# Nanobody variants against the sheet face of a DUF1876 protein

The surface this nanobody covers is mostly β-strand, bordered by loops and a little of one helix. It mixes a tryptophan and several small aliphatic side chains with threonines and a good number of acidic residues. The target is a DUF1876 domain-containing protein from Actinomycetes.

Target sequence: MTDSPRKPKEWTVGVAVDEHEDQTRATAWLVWDERDVTGVGLARRNPKDEDVPVIGDELAVARALSDLARQLLAVTARDIEGVTHEHVASLE

Starting nanobody: QLQLVESGGGLVQAGGSLRLSCTASGSAYVMGWFRQGPGKEREFVAVILVSSGRTYYVDSVKGRFTISRDNAKNTLYLQMNSLKSEDTAVYYCAAGTSSSPFTFYWGKGTRVTVSS

In silico complex, binder last:
């Protein structure tokens, strides 16, 4: 008995970046099985970074993606509890 | 709790146009449209950042669809031109808010059917 090759599932993460005078906000999202998670990352303006906006963008995006991953793990923890009926504090 | 109400769906011939609306009961910092075709998962269509007005689209609708927002009316629009049969779906309005930063709020959806 052998498994047939599975087609890859494709999940798409979207990220949008909003630059403001005092901070950059990035919002990340993932939608699957009619569920969703979002993550938010902020990068405050630093006088040393004032002339290099891409640094603020990169930091905000990195923080948004990190937050998104954490929210997804929380969803997984709740799914596991629904199966096992035992509390799951963290999956990191 | 933010409420989102979509309208403007209907039956339209391929090559035609349709404009969807979504009225929000409160403030959002990001709003967008997703769609779910028959037997498919819900997919991203377009998003607008409320403060800056910056927009992003899935490649398959770029040049055909335009997302926009009327700030005074707190209403999001999706202008859909050059419609194709593959655009047939239930279209959902989505919004991100500071009060619920971990998930989107979703509308109930409005059905769009594109006939050949």

Numbering runs sequentially along each chain, without an antibody scheme. Every structure and binding outcome here is a prediction, with no measurement behind it. Each mutant is built on the running best and compared with it, beginning with the starting nanobody, which the model cannot place on the target with confidence.

## L49F

Binder L49, near the beginning of CDR2, becomes phenylalanine; the leucine has no partners we can yet assign. The modeled complex suggests that L49F loosens binding, so the start remains the running best. The mutant's placement is also uncertain, and no contact explains the loss.

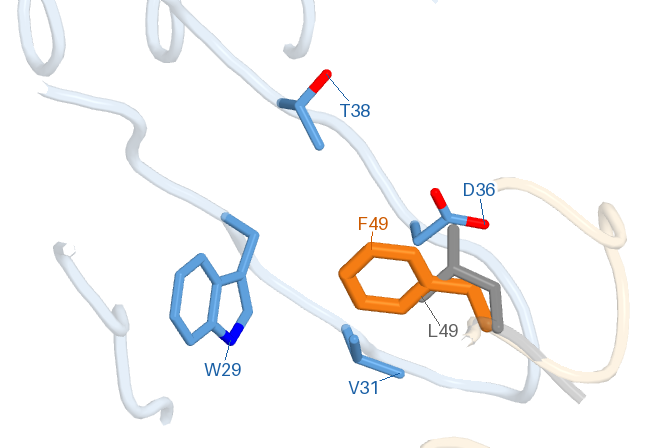
L49F near target W29, V31, D36 and T38, with the old binder laid onto the new pose, the old side chain gray, the new one orange and target residues blue. These views use one predicted model apiece and draw its polar contacts as dashes; only those that persist from model to model count as bonds in the text.

## Y29E/P101G

Binder Y29 in CDR1 becomes glutamate and P101 in CDR3 becomes glycine, neither having defined contacts beforehand. Once both are in the sequence, predicted affinity is lower. No reliable pose emerges. Added charge near an acidic surface or a floppier loop could be responsible, but the pair does not separate them.

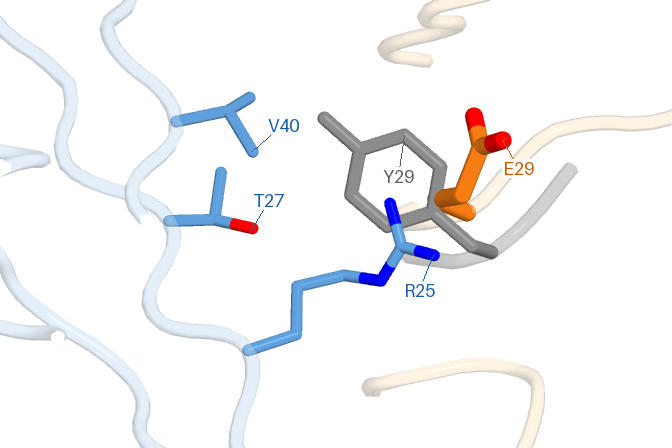
Y29E with target R25, T27 and V40.

## L49I

Binder L49, its neighbors unresolved, becomes isoleucine. Against the target, this mutant is predicted to perform about on par with the running best, and leucine stays. The pose is still unsettled, though a similar result seems reasonable for side chains of equal size and similar hydrophobicity.

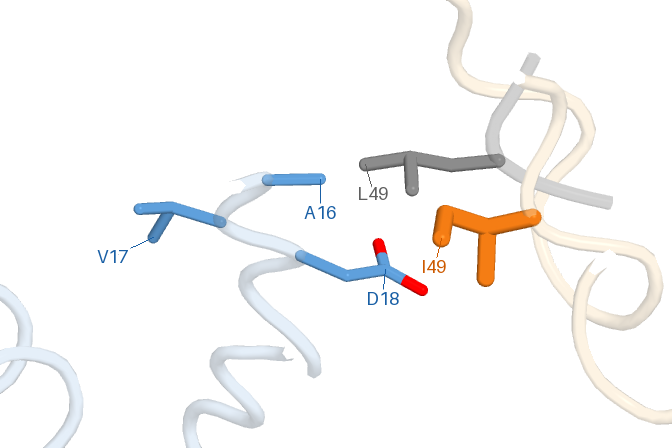
L49I with target A16, V17 and D18.

## S51Y/P101Y

Tyrosines replace binder S51 and P101, whose contacts are unknown. The expected effect on affinity is detrimental. Both changes add bulk, and one also removes proline's backbone restraint, but without a dependable complex we cannot blame either.

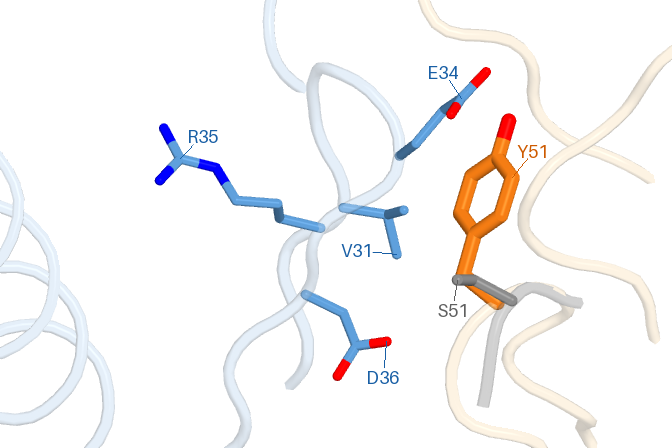
S51Y with target V31, E34, R35 and D36, the old binder laid onto the new pose.

## Y29T

Binder Y29, with no established partner, becomes threonine. This mutant is one to drop, as it is predicted to bind worse. Its contacts are unresolved. Threonine keeps a hydroxyl on a much shorter side chain, so tyrosine's ring or reach may be what counts.

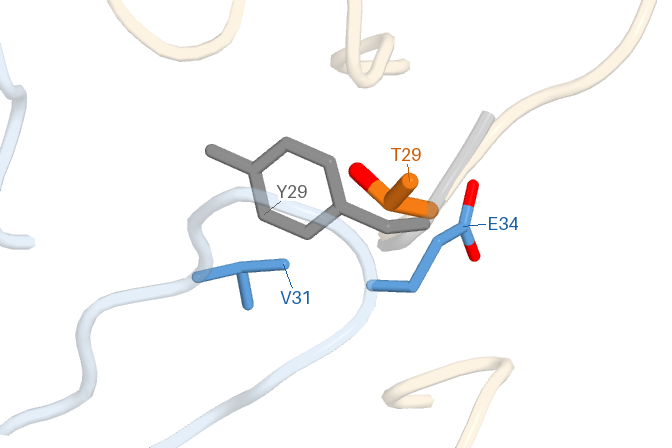
Y29T with target V31 and E34, the old binder laid onto the new pose.

## S52L

Leucine replaces binder S52 in CDR2, whose surroundings on the target are undefined. With S52L, affinity is predicted to decrease. The model offers no firm geometry, but the swap removes a small hydrogen-bonding group, which may be the cost.

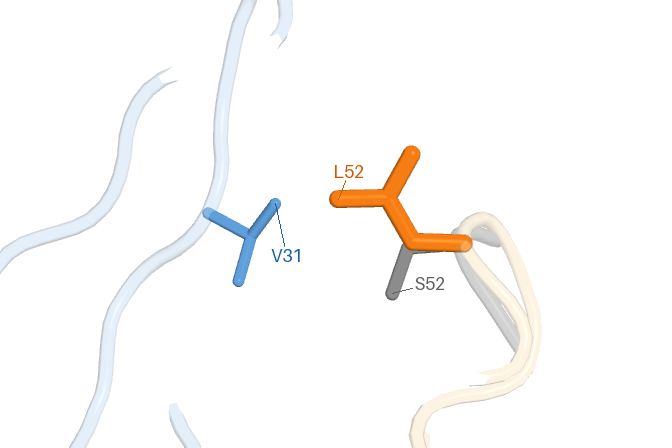
S52L with target V31, the old binder laid onto the new pose.

## S52Y

The same unplaced binder serine now becomes tyrosine. The modeled complex suggests that S52Y weakens binding relative to the running best. Again the contacts cannot be trusted; perhaps a hydroxyl at the end of a large ring cannot stand in for one close to the backbone.

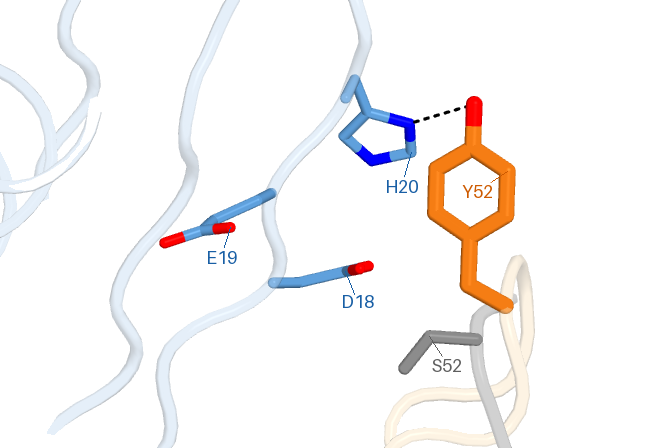
S52Y with target D18, E19 and H20.

## S51K

Binder S51, lacking assigned contacts, becomes lysine. Once S51K is in place, affinity is expected to be lower. No credible pose explains why, but a positive charge is apparently no automatic benefit against an acidic target.

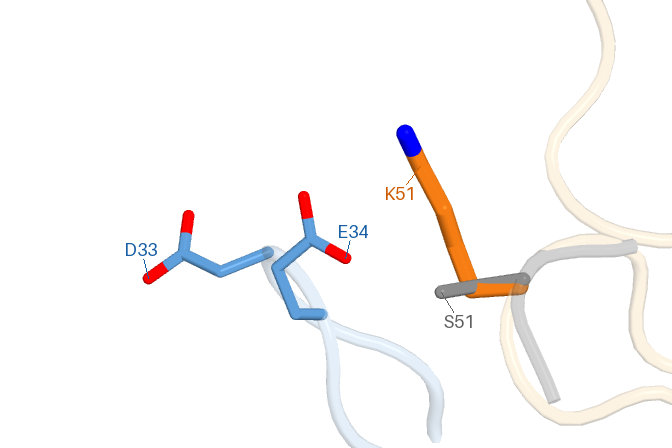
S51K with target D33 and E34, the old binder laid onto the new pose.

## F102S

Binder F102 in CDR3, whose partners are undetermined, becomes serine. Against the target, the mutant is predicted to do worse than the running best. Its position remains doubtful, so we can only infer that serine supplies too little to make up for the ring.

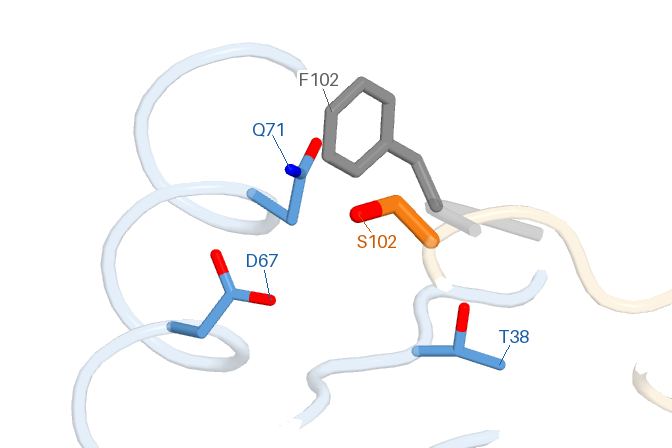
F102S with target T38, D67 and Q71.

## V30Q

Glutamine replaces binder V30, which has no reliable location on the target. The computed effect on affinity is unfavorable. This position may prefer a nonpolar side chain, although there is no secure complex to support that reading.

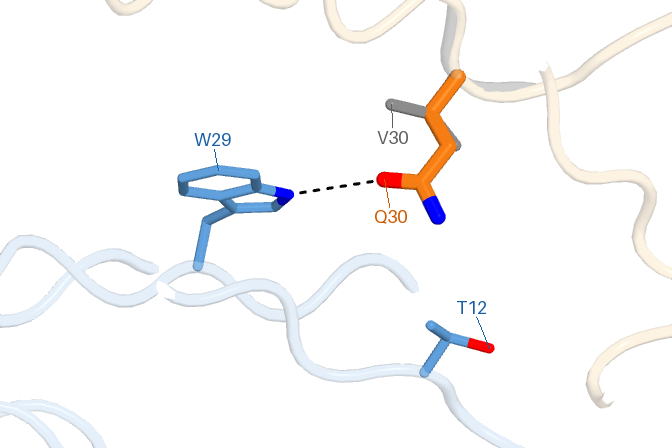
V30Q with target T12 and W29, the old binder laid onto the new pose.

## Y56E

Binder Y56, just past the CDR2 turn and without known contacts, becomes glutamate. The mutant is set aside, with weaker predicted binding. Its pose is uncertain too, but trading an aromatic surface for a carboxylate plausibly suits an acidic target poorly.

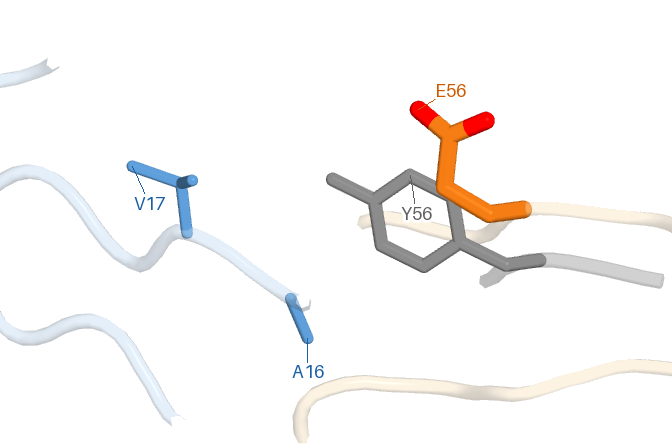
Y56E with target A16 and V17.

## F102N

Binder F102, its partners undetermined, becomes asparagine. With this change, affinity is predicted to increase, and F102N becomes the running best.

The nanobody now takes a definite pose. The backbone of N102 hydrogen-bonds to both the backbone and side chain of target T38. Its own side chain bonds to the T38 backbone and to target D67, and rests against target Q71. The amide probably helps fasten CDR3 along the strand, using polar groups that phenylalanine lacks and a reach that serine cannot match.

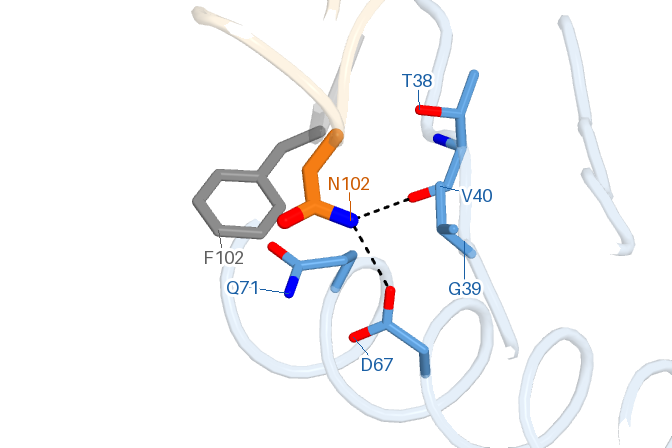
F102N with target T38, G39, V40, D67 and Q71.

## L49H/F104W

On the F102N background, binder L49 becomes histidine and F104 becomes tryptophan. L49 lies against target A16 and D18, while F104 covers target W29 and T38 and hydrogen-bonds through its backbone to D36. The modeled complex suggests that the pair loosens binding greatly, and it is not kept. The defined pose disappears. Tryptophan may be too large for its site, or histidine too polar for leucine's, and either could account for the loss.

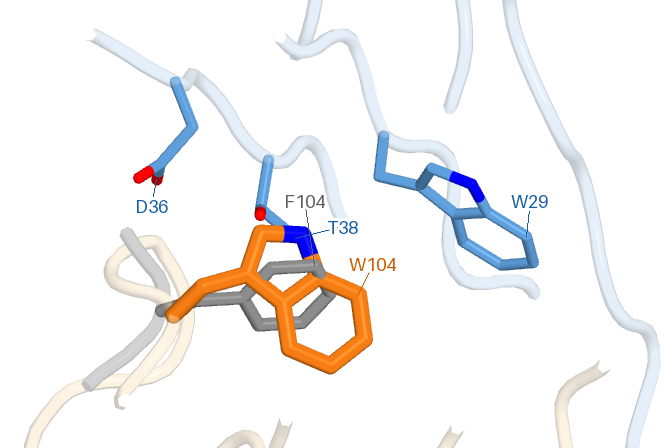
F104W with target W29, D36 and T38.

## S52H/Y56F

Binder S52, which hydrogen-bonds to target D18, becomes histidine. Binder Y56, which sits on target A16 and bonds to the V17 backbone, becomes phenylalanine. Once both are in the sequence, predicted affinity is lower, and the running best stands. The model can no longer settle on a placement. Each change removes a hydroxyl, so lost hydrogen bonding along this strand is a likely cause, though their shares are unknown.

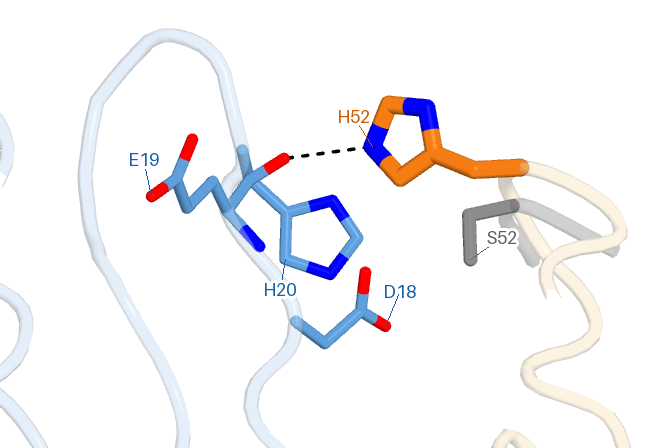
S52H with target D18, E19 and H20.

## V30L

Binder V30, which makes no consistent contact with the target, becomes leucine. The mutant is predicted to outperform the running best, so V30L is carried forward with F102N. L30 now packs against target T27, while a hydrogen bond from binder E41 to the backbone of target D33 is lost. The extra carbon probably lets a nonpolar side chain reach the sheet. Glutamine, tried on the starting background, offered length without that hydrophobicity.

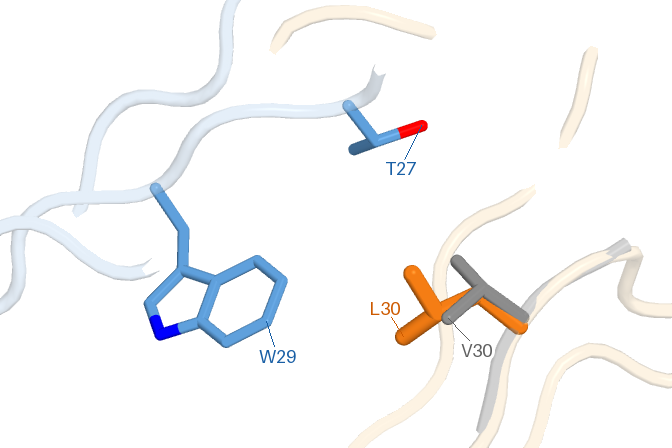
V30L with target T27 and W29.

## R54Y

Binder R54, which only grazes target V17, becomes tyrosine. The predicted effect on affinity is detrimental, and arginine stays. Y54 finds no lasting partner, although binder E41 regains its bond to the target D33 backbone. So slight an original contact hardly explains the result; arginine may contribute longer-range attraction to target D18 and E19.

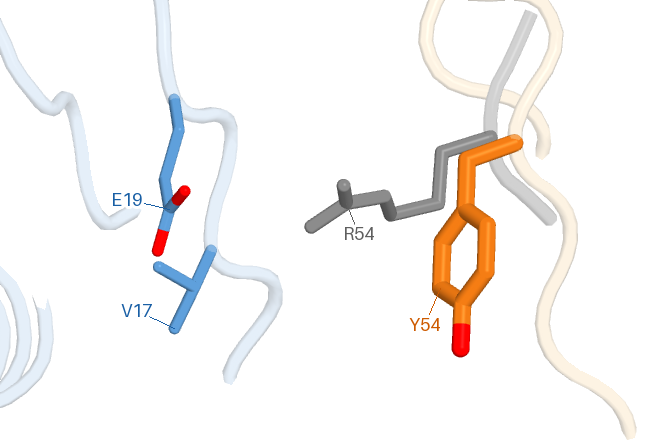
R54Y with target V17 and E19.

## L49F/T103S

Binder L49, resting on target A16 and D18, becomes phenylalanine. Binder T103, which hydrogen-bonds to target D36 and through its backbone to T38, becomes serine. This mutant is a keeper, predicted to bind better, and both changes join V30L/F102N.

F49 spans target A16, V17 and D18, while S103 keeps the backbone bond to T38 and gives up D36. Elsewhere, binder Y29 gains a hydrogen bond to target T27, binder R54 forms a salt bridge with target D18, and binder N102 loses its bond to target D67. Broader packing and a small resettling of the interface could explain the gain, but neither change can take sole credit. L49F alone was unfavorable in the starting nanobody, so its value may depend on the rest of the sequence.

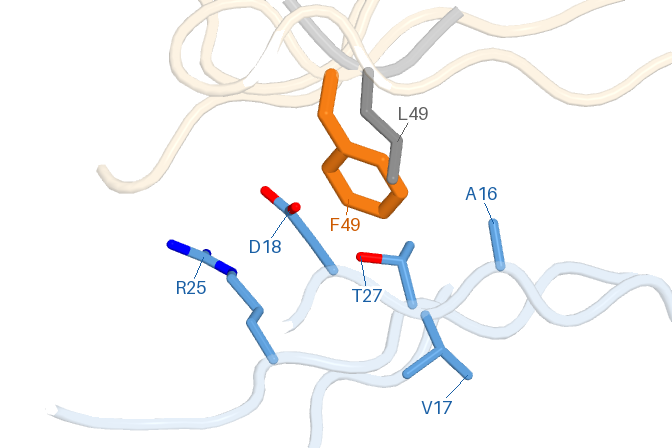
L49F with target A16, V17, D18, R25 and T27.

## S51V/F104Y

Binder S51, just brushing target H20, becomes valine. Binder F104, packed against target W29, D36 and T38 with a backbone bond to D36, becomes tyrosine. With these changes, affinity is predicted to fall sharply, and neither is kept. The complex loses its clear geometry. A hydroxyl may be hard to bury at position 104, but valine could also disturb the CDR2 turn.

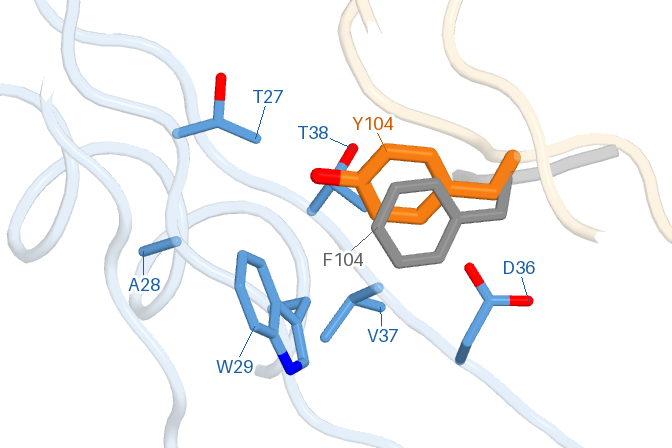
F104Y with target T27, W29, D36, V37 and T38, the mutant laid onto the earlier design's pose.

## Y29Q

Binder Y29, which leans on target R25 and hydrogen-bonds to T27, becomes glutamine. The modeled complex suggests that Y29Q loosens binding by a large margin, so tyrosine stays. Q29 hydrogen-bonds to target R25, but the packing and the T27 bond are gone. A ring lying against arginine, with a hydroxyl reaching the threonine, seems worth much more than that polar contact, which also fits the result for Y29T.

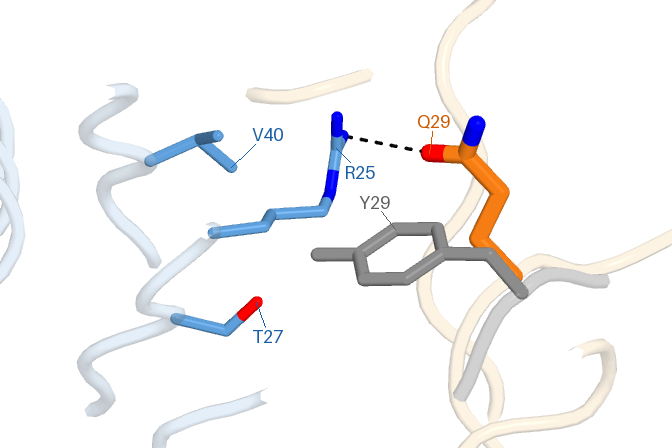
Y29Q with target R25, T27 and V40.

## V30L/L49F/F102N/T103S and what the target wants

The best design of the series carries V30L/L49F/F102N/T103S. It is predicted to bind far better than the start, with moderate confidence in the modeled interface.

Final nanobody: QLQLVESGGGLVQAGGSLRLSCTASGSAYLMGWFRQGPGKEREFVAVIFVSSGRTYYVDSVKGRFTISRDNAKNTLYLQMNSLKSEDTAVYYCAAGTSSSPNSFYWGKGTRVTVSS

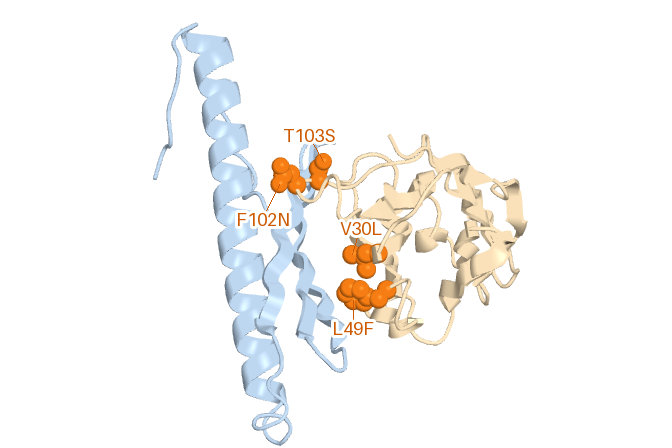
The whole final complex, with the target pale blue, the binder pale orange and the side chains that differ from the start as orange spheres.

The predictions favor a binder that lays its CDR3 backbone, at positions 101 to 104, along target D36 and T38. Asparagine suits position 102, where it also reaches target Q71, and serine is accommodated at 103. Beside this polar seam, target W29 and V31 form a hydrophobic patch covered by binder F34, F44, V47, F104 and W106, with R42 against V31. Of those binder residues only F104 was varied, so the others' importance rests on the modeled structure.

In CDR1, the predictions favor tyrosine at 29 against target R25 and T27, and leucine at 30 against T27. Along target A16 to E19, they favor a combination of packing from binder F49 and Y56, hydrogen bonds from the S52 and Y56 hydroxyls, and a positive R54 beside target D18.

They argue against removing the ring at binder position 29, putting glutamine at 30, enlarging the serines at 51 or 52, trading R54 for tyrosine, placing an acid at 56, or shrinking 102 to serine. Replacing P101 or enlarging F104 also looks risky, although those changes were only seen alongside others.